Designing a minibinder against the RRM domain of Cwf2

Target, the RRM domain of the Schizosaccharomyces pombe pre-mRNA-splicing factor Cwf2: YTLYVGGITPTDDIEEIVSRHFAEWGDIERIRVLNSRGIAFITYLNEANAQFAKEAMAHQSLDHDECLNVRWATT

Starting binder, 77 residues: SINNMSVAQVVDLVLGAFKQMAKNVRKLLGAGSKKAQEIVSFIESQAKRLKKKPALSKETALRLRTTMREIVRNALN

Co-folded model of the target and the binder:
């Protein structure tokens, strides 16, 4: 189960920042980051953890006063 | 009312709801049930994580209570 995360500040360390914040809600199987677009796709090992993380991280900020857009990924 | 509660008080209310859900799951499925143990373990892990997130809003905390109810209901089906 994969989340789409948009609205990330495009920095060189997006993967570390996203990983640190989203791992708080459960074990992550995979992260794919599109640094220039400020987008990440986060796959959790467990659907329930992904569902919980989606609601917990909606409209939250990471390190840079973001307002995250968190959606289910289309695939 | 919720409007007069601090964020910490709302979080405590949500954590109490998680505790009650775990108790109900154990009662419904039996404490020795593997399925009950898996559901309760999830509830307890998220309760621990919620305690560590002091920057959550009241709205987010209440939304997490609703989300937990949905997760538990779906797991029991």
């Amino acid at each position: 189960y994969t989340l789409y995360v948009g609205g990330i500040t495009p920095t060189d360390d997006i993967e570390e920042i996203v990983s640190r914040h989203f791992a708080e809600w459960g074990d992550i199987e995979r992260i794919r980051v599109l640094n220039s677009r400020g987008i990440a796709f986060i796959t959790y090992l467990n659907e329930a953890n992904a569902q919980f993380a989606k609601e917990a991280m909606a409209h939250q900020s990471l390190d840079h006063d973001e307002c995250l857009n968190v959606r289910w990924a289309t695939t | 009312s919720i409007n007069n509660m601090s964020v910490a008080q709302v979080v405590d209310l949500v954590l109490g709801a998680f505790k009650q859900m775990a108790k109900n799951v154990r009662k419904l499925l039996g404490a020795g049930s593997k399925k009950a143990q898996e559901i309760v373990s999830f509830i307890e892990s998220q309760a621990k994580r919620l305690k560590k997130k002091p920057a959550l809003s009241k709205e987010t905390a209440l939304r997490l209570r609703t989300t937990m109810r949905e997760i538990v209901r779906n797991a029991l089906n």

The site on the target is mostly helical. One stretch holds His21, Glu24 and Trp25, and another holds Ala48, Asn49, Gln51, Phe52, Glu55, Ala56 and Met57, followed by a loop with His59, Gln60 and Ser61. The binder starts with Phe18 from its first helix against the target's Phe52, while its second and third helices and the loop between them supply the other contacts.

Every structure here is predicted, and every verdict on binding is computed from those structures rather than measured. Each trial makes one mutation in the binder and is compared with the current lead, the best design up to that point.

Trial 1 is Arg49Gly, in the binder's second helix, where the arginine hydrogen-bonds to the backbone of the target's Glu24 and leans on Trp25. The modelled interface improves, and this variant becomes the current lead. Glycine only grazes those residues, but binder Gln46 now rests against Trp25, and binder Lys52 takes over a salt bridge to Glu24 from Lys53. Binder Arg63 loses its hydrogen bond to the backbone of the target's Glu55. Removing a long side chain may let its neighbours settle into better positions.

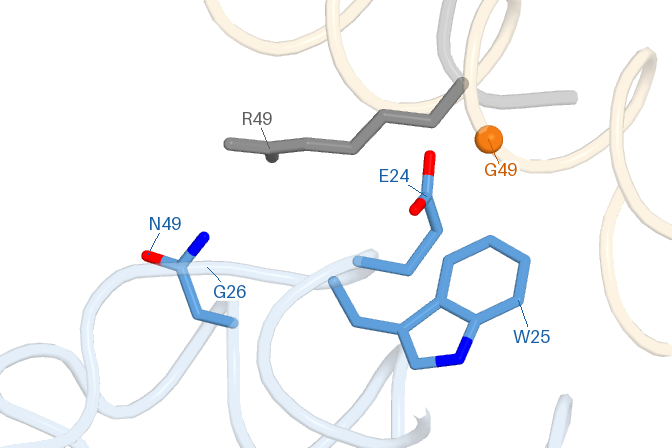
Arg49Gly near the target's Glu24 and Trp25, with the old side chain in gray, the new residue in orange and target residues in blue. Throughout, dashed lines are the polar contacts of just the one model drawn; the text follows the consensus of the predictions, so the two can differ.

Trial 2, Ile71Gln, changes a third-helix residue that lies against the target's Ala48, Gln51 and Phe52. The calculation disfavors it. Glutamine keeps in touch with Ala48 and hydrogen-bonds to its backbone, but leaves Gln51 and Phe52. Binder Thr67 also leaves Phe52 while gaining a hydrogen bond to Glu55, and binder Lys53 reaches the target's Met57. The new contacts apparently do not repay the loss of nonpolar cover on Phe52.

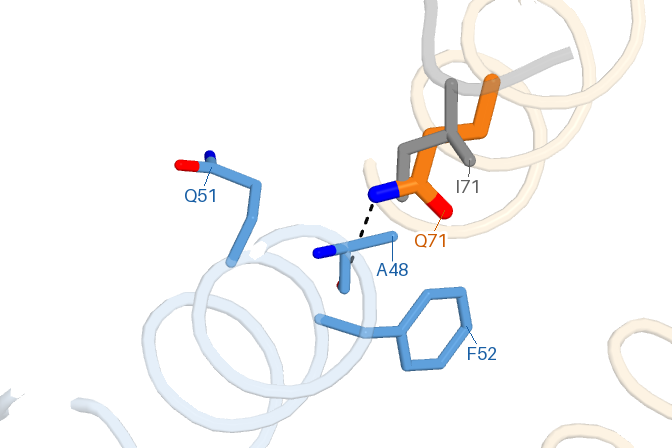
Ile71Gln beside the target's Ala48, Gln51 and Phe52.

In trial 3, Phe42Trp enlarges a second-helix ring that sits on the target's Ala48 and Asn49. This is predicted to be deleterious. Tryptophan keeps Ala48, reaches Phe52 and hydrogen-bonds to Asn49, and binder Leu56 meets the target's Gln60. These gains do not explain the result, though the larger ring may fit less comfortably.

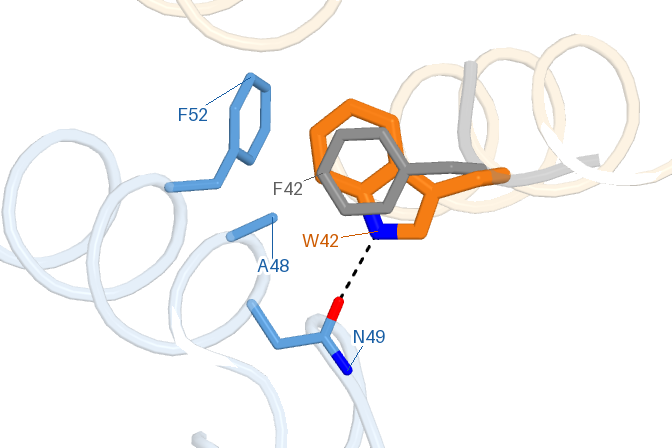
Phe42Trp with the target's Ala48, Asn49 and Phe52.

Trial 4 makes Arg63Glu in the third helix, where the arginine forms a salt bridge with the target's Glu55. The modelled interface deteriorates. Two negative side chains now sit close together, so repulsion probably replaces attraction. The contact between binder Leu56 and the target's Gln60 appears again without compensating.

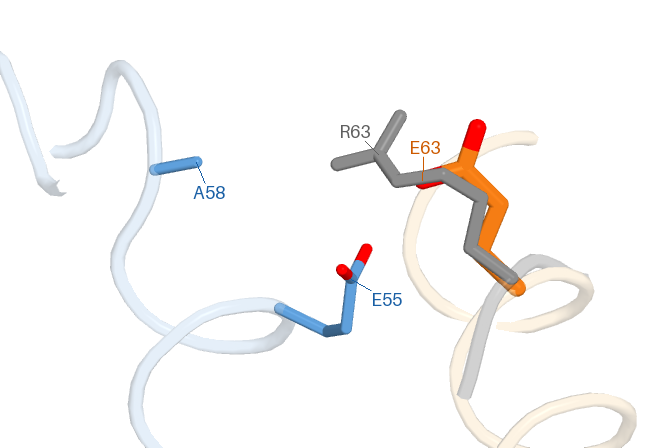
Arg63Glu near the target's Glu55 and Ala58.

Trial 5 moves to the binder's loop with Lys53Pro, replacing a lysine that lies along the target's Trp25. The mutation is disfavored by the calculation. Proline makes no lasting contact with the target, and binder Gln46 also comes away from Trp25. The short ring probably cannot cover the tryptophan as a long lysine chain does, and it carries no charge.

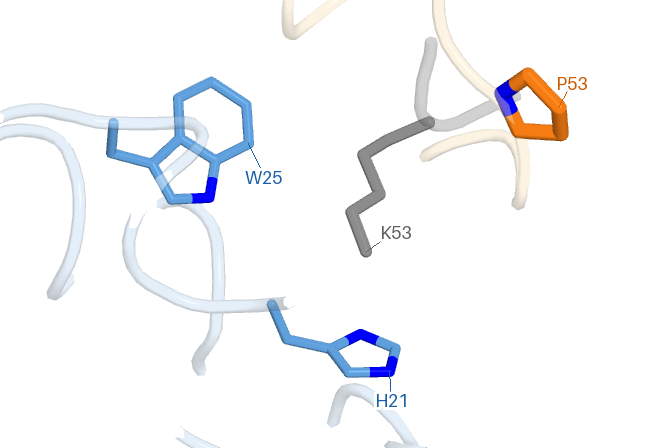
Lys53Pro near the target's His21 and Trp25.

Trial 6 is Leu64Arg. This third-helix leucine nestles among the target's Phe52, Glu55 and Ala56. The modelled interface deteriorates sharply, and the binder can no longer be placed with confidence. Although Glu55 is nearby, a long charged side chain is likely a poor match for the nonpolar surface of Phe52 and Ala56.

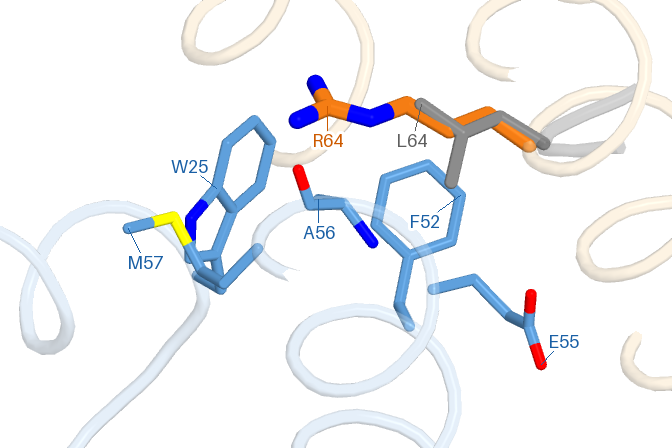
Leu64Arg, laid onto the earlier design's pose, with the target's Trp25, Phe52, Glu55 and Ala56.

Trial 7, Lys53Gln, returns to the loop lysine that rests on the target's Trp25. The predicted effect is deleterious. Glutamine still touches Trp25, but binder Gln46 again loses its contact with that ring. Simply reaching the tryptophan is therefore not enough. Both replacements at position 53 shorten the side chain and remove a positive charge near the target's acidic Glu24, and either could matter.

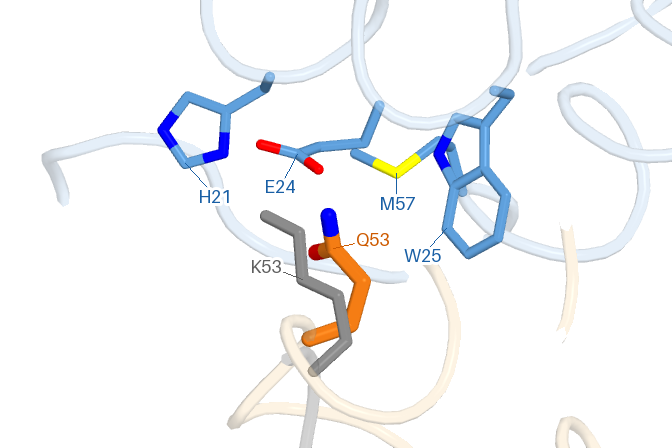
Lys53Gln among the target's His21, Glu24, Trp25 and Met57.

Trial 8 tests Leu64Tyr, putting an aromatic ring where leucine meets the target's Phe52, Glu55 and Ala56. The calculation strongly disfavors it and yields no reliable arrangement of the complex. A rigid ring with a polar tip may not fit the space that leucine fills.

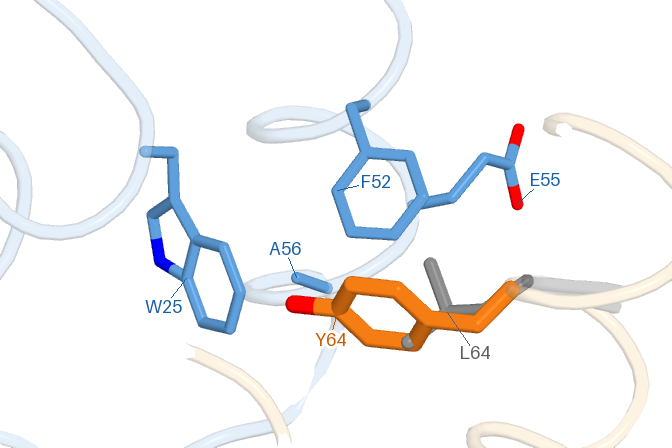
Leu64Tyr, superimposed on the earlier design's pose, with the target's Trp25, Phe52, Glu55 and Ala56.

In trial 9, Leu64Ala trims the same leucine, with its contacts to the target's Phe52, Glu55 and Ala56, to a methyl group. This is predicted to be highly deleterious, and the binder's position is again uncertain. Alanine presumably leaves a gap, suggesting that the space must be filled as well as kept free of crowding.

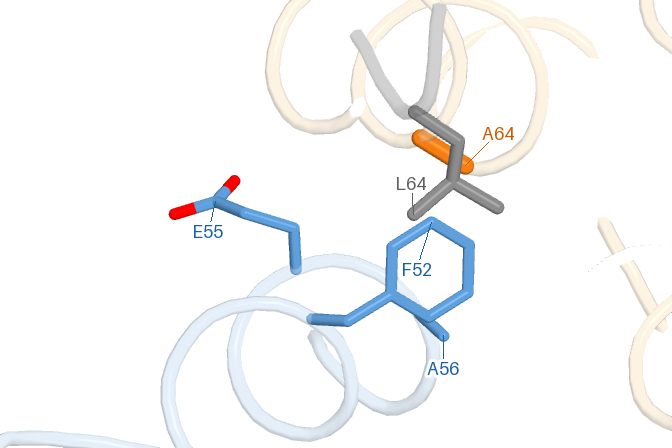
Leu64Ala facing the target's Phe52, Glu55 and Ala56.

Trial 10 is Ala55Tyr, at a binder loop position that just brushes the target's Gln60. The mutation is predicted to be neutral, and the current lead stays. Tyrosine finds no consistent partner, though neighbouring Leu56 touches Gln60. The position probably faces solvent, where a large side chain is tolerated but adds little.

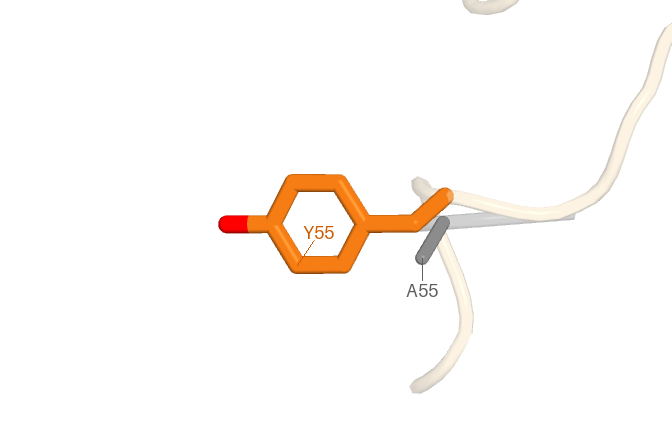
Ala55Tyr, with no target residue close enough to be drawn.

Trial 11, Phe42Pro, replaces the ring that covers the target's Ala48 and Asn49. The modelled interface deteriorates greatly. Proline makes only glancing contact with Asn49, while binder Gln46 gains a hydrogen bond to Asn49 and binder Arg63 regains one to the backbone of the target's Glu55. Losing the ring's broad surface is a likely cause, and proline, which lacks a backbone NH, may also distort the second helix.

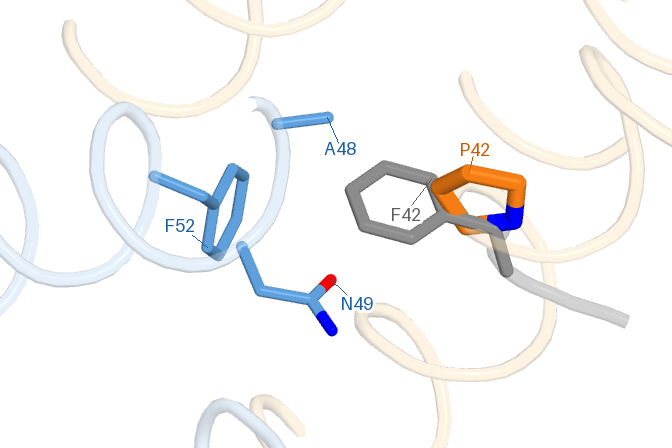
Phe42Pro near the target's Ala48, Asn49 and Phe52.

Trial 12 makes Lys52Glu in the second helix, at the lysine that has paired with the target's Glu24 since trial 1. The calculation disfavors the mutation. The new glutamate sits near Glu24, and although binder Lys53 and Leu56 pick up the target's Met57 and Gln60, respectively, the like charges probably cost more. This mirrors the result at binder position 63.

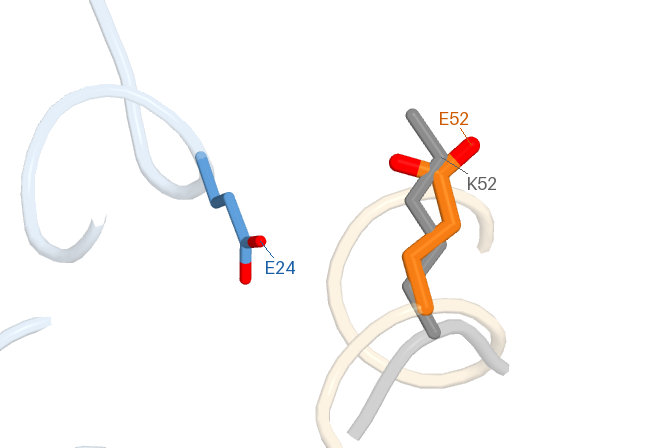
Lys52Glu opposite the target's Glu24.

Trial 13 is Leu64Met, exchanging the leucine against the target's Phe52, Glu55 and Ala56 for a nonpolar residue of similar size. The predicted effect is strongly deleterious. Methionine keeps Phe52 and Ala56 but trades Glu55 for Trp25, and binder Leu56 touches the target's Gln60. That modest shift hardly explains so large a drop. Together with arginine, tyrosine and alanine, it suggests that leucine's branched shape matters as well as its nonpolar character.

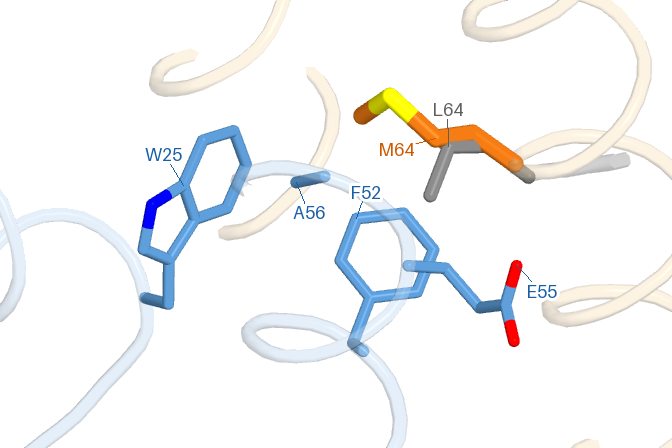
Leu64Met amid the target's Trp25, Phe52, Glu55 and Ala56.

In trial 14, Phe42Val puts a small branched side chain in place of the ring on the target's Ala48 and Asn49. It is heavily disfavored by the calculation, which cannot settle on a dependable binding position. Valine probably covers too little surface. Since tryptophan costs less than valine or proline, this position seems to need an aromatic ring, with phenylalanine the best fit of those tried.

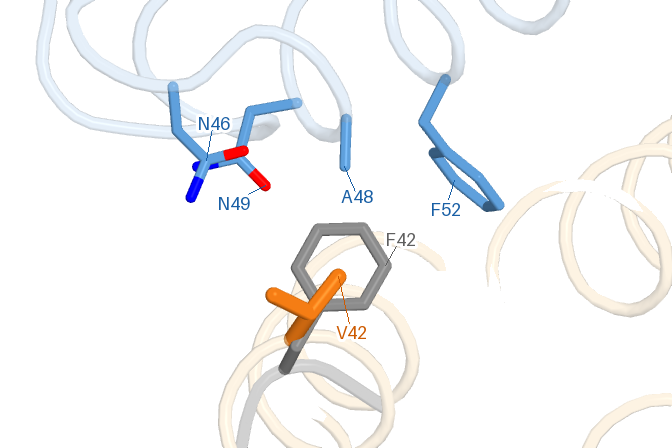
Phe42Val near the target's Asn46, Ala48, Asn49 and Phe52.

Trial 15, Thr67Trp, alters a third-helix threonine tucked against the target's Gln51, Phe52 and Glu55. The modelled interface deteriorates severely, leaving no trustworthy picture of the complex. The helix runs close to the target here, and so bulky a side chain would plausibly hold the two apart.

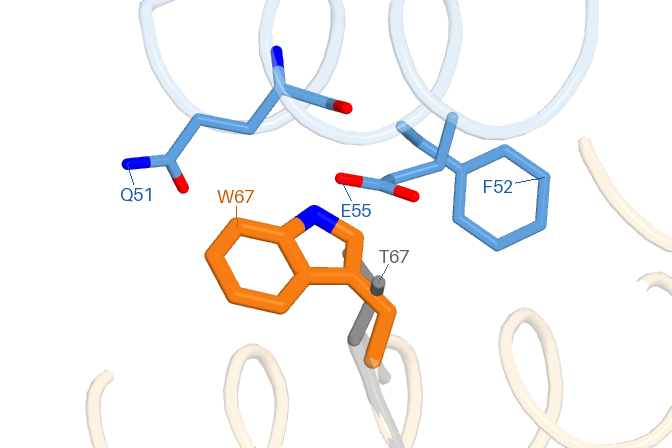
Thr67Trp by the target's Gln51, Phe52 and Glu55.

Trial 16 is Met68Phe, at the adjacent binder residue, which touches the target's Phe52. This is predicted to be very deleterious, and the placement of the binder becomes doubtful. Aromatic rings often pair well, but a flexible methionine may adapt to a crowded space that a rigid ring cannot enter.

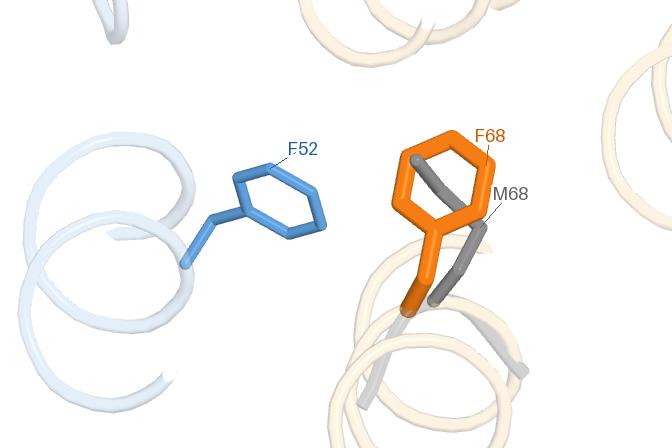
Met68Phe next to the target's Phe52.

Trial 17 makes Asn24Asp in the binder's first helix, where the asparagine has no persistent contact with the target. The mutation is favored by the calculation and joins Arg49Gly in the current lead. Aspartate also stays clear of the target, and no contacts change elsewhere, so the interface offers no explanation. An effect on the binder's own fold or charge is possible.

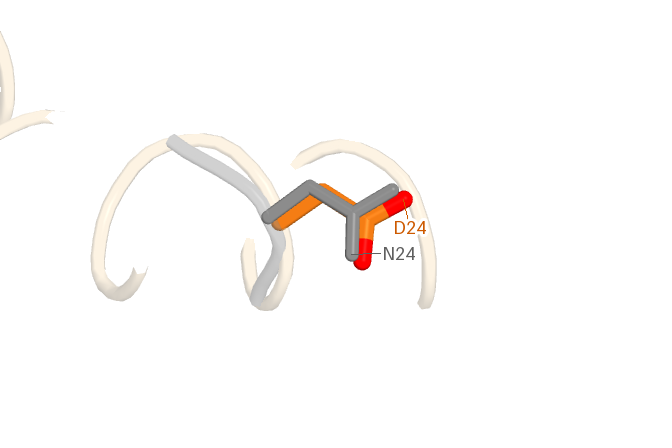
Asn24Asp, with no target residue near enough to appear.

Trial 18, Ala55Pro, revisits the loop alanine that lightly touches the target's Gln60. It is predicted to be beneficial and is carried forward. Proline itself still only skims Gln60, but binder Lys53 now hydrogen-bonds to the target's His21 and the backbone of Ser61, and the backbone of binder Pro54 hydrogen-bonds to Gln60. Since tyrosine here made no difference, the gain probably comes from proline restricting the loop to a shape that presents these neighbours well.

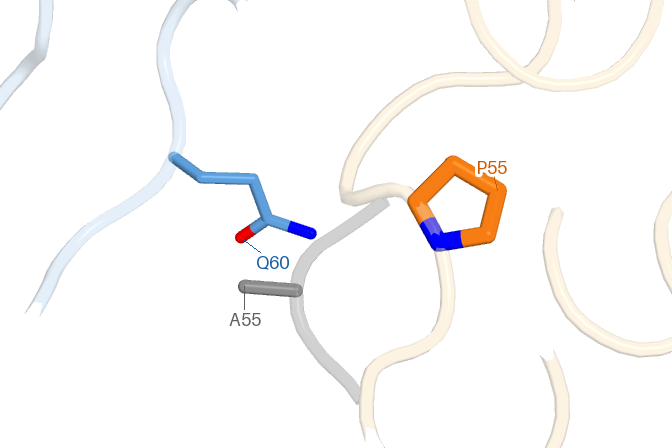
Ala55Pro beside the target's Gln60, with the old binder laid onto the new pose.

The best design overall combines Asn24Asp, Arg49Gly and Ala55Pro. The calculation favors it by a wide margin over the starting binder, and its interface is predicted with confidence.

Final binder: SINNMSVAQVVDLVLGAFKQMAKDVRKLLGAGSKKAQEIVSFIESQAKGLKKKPPLSKETALRLRTTMREIVRNALN

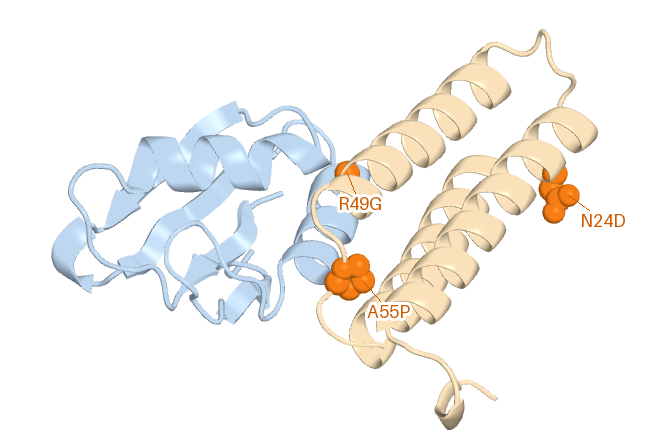
The whole final complex, with the target in pale blue, the binder in pale orange and the side chains that differ from the start as orange spheres.

What the predictions favor against this target is, above all, a close and mostly nonpolar fit around its Phe52, supplied by binder Phe18, Gln46, Leu64, Thr67, Met68 and Ile71. They prefer leucine at 64, a compact residue at 67, flexible methionine at 68 and a nonpolar side chain at 71, with phenylalanine at 42 covering the target's Ala48 and Asn49. Phe18 and Gln46 were never mutated, so their requirements are untested.

Around that core, the predictions favor positive side chains at binder positions 52 and 63, facing the target's Glu24 and Glu55. They also favor glycine over arginine at 49, a loop with Lys53 and Pro55 that reaches the target's His21, Met57, Gln60 and Ser61, and, for unclear reasons, aspartate at binder position 24. The changes they argue against are acidic residues opposite the target's glutamates, bulkier rings around its Phe52, smaller residues at binder positions 42 and 64, and trading nonpolar contact in the core for a hydrogen bond.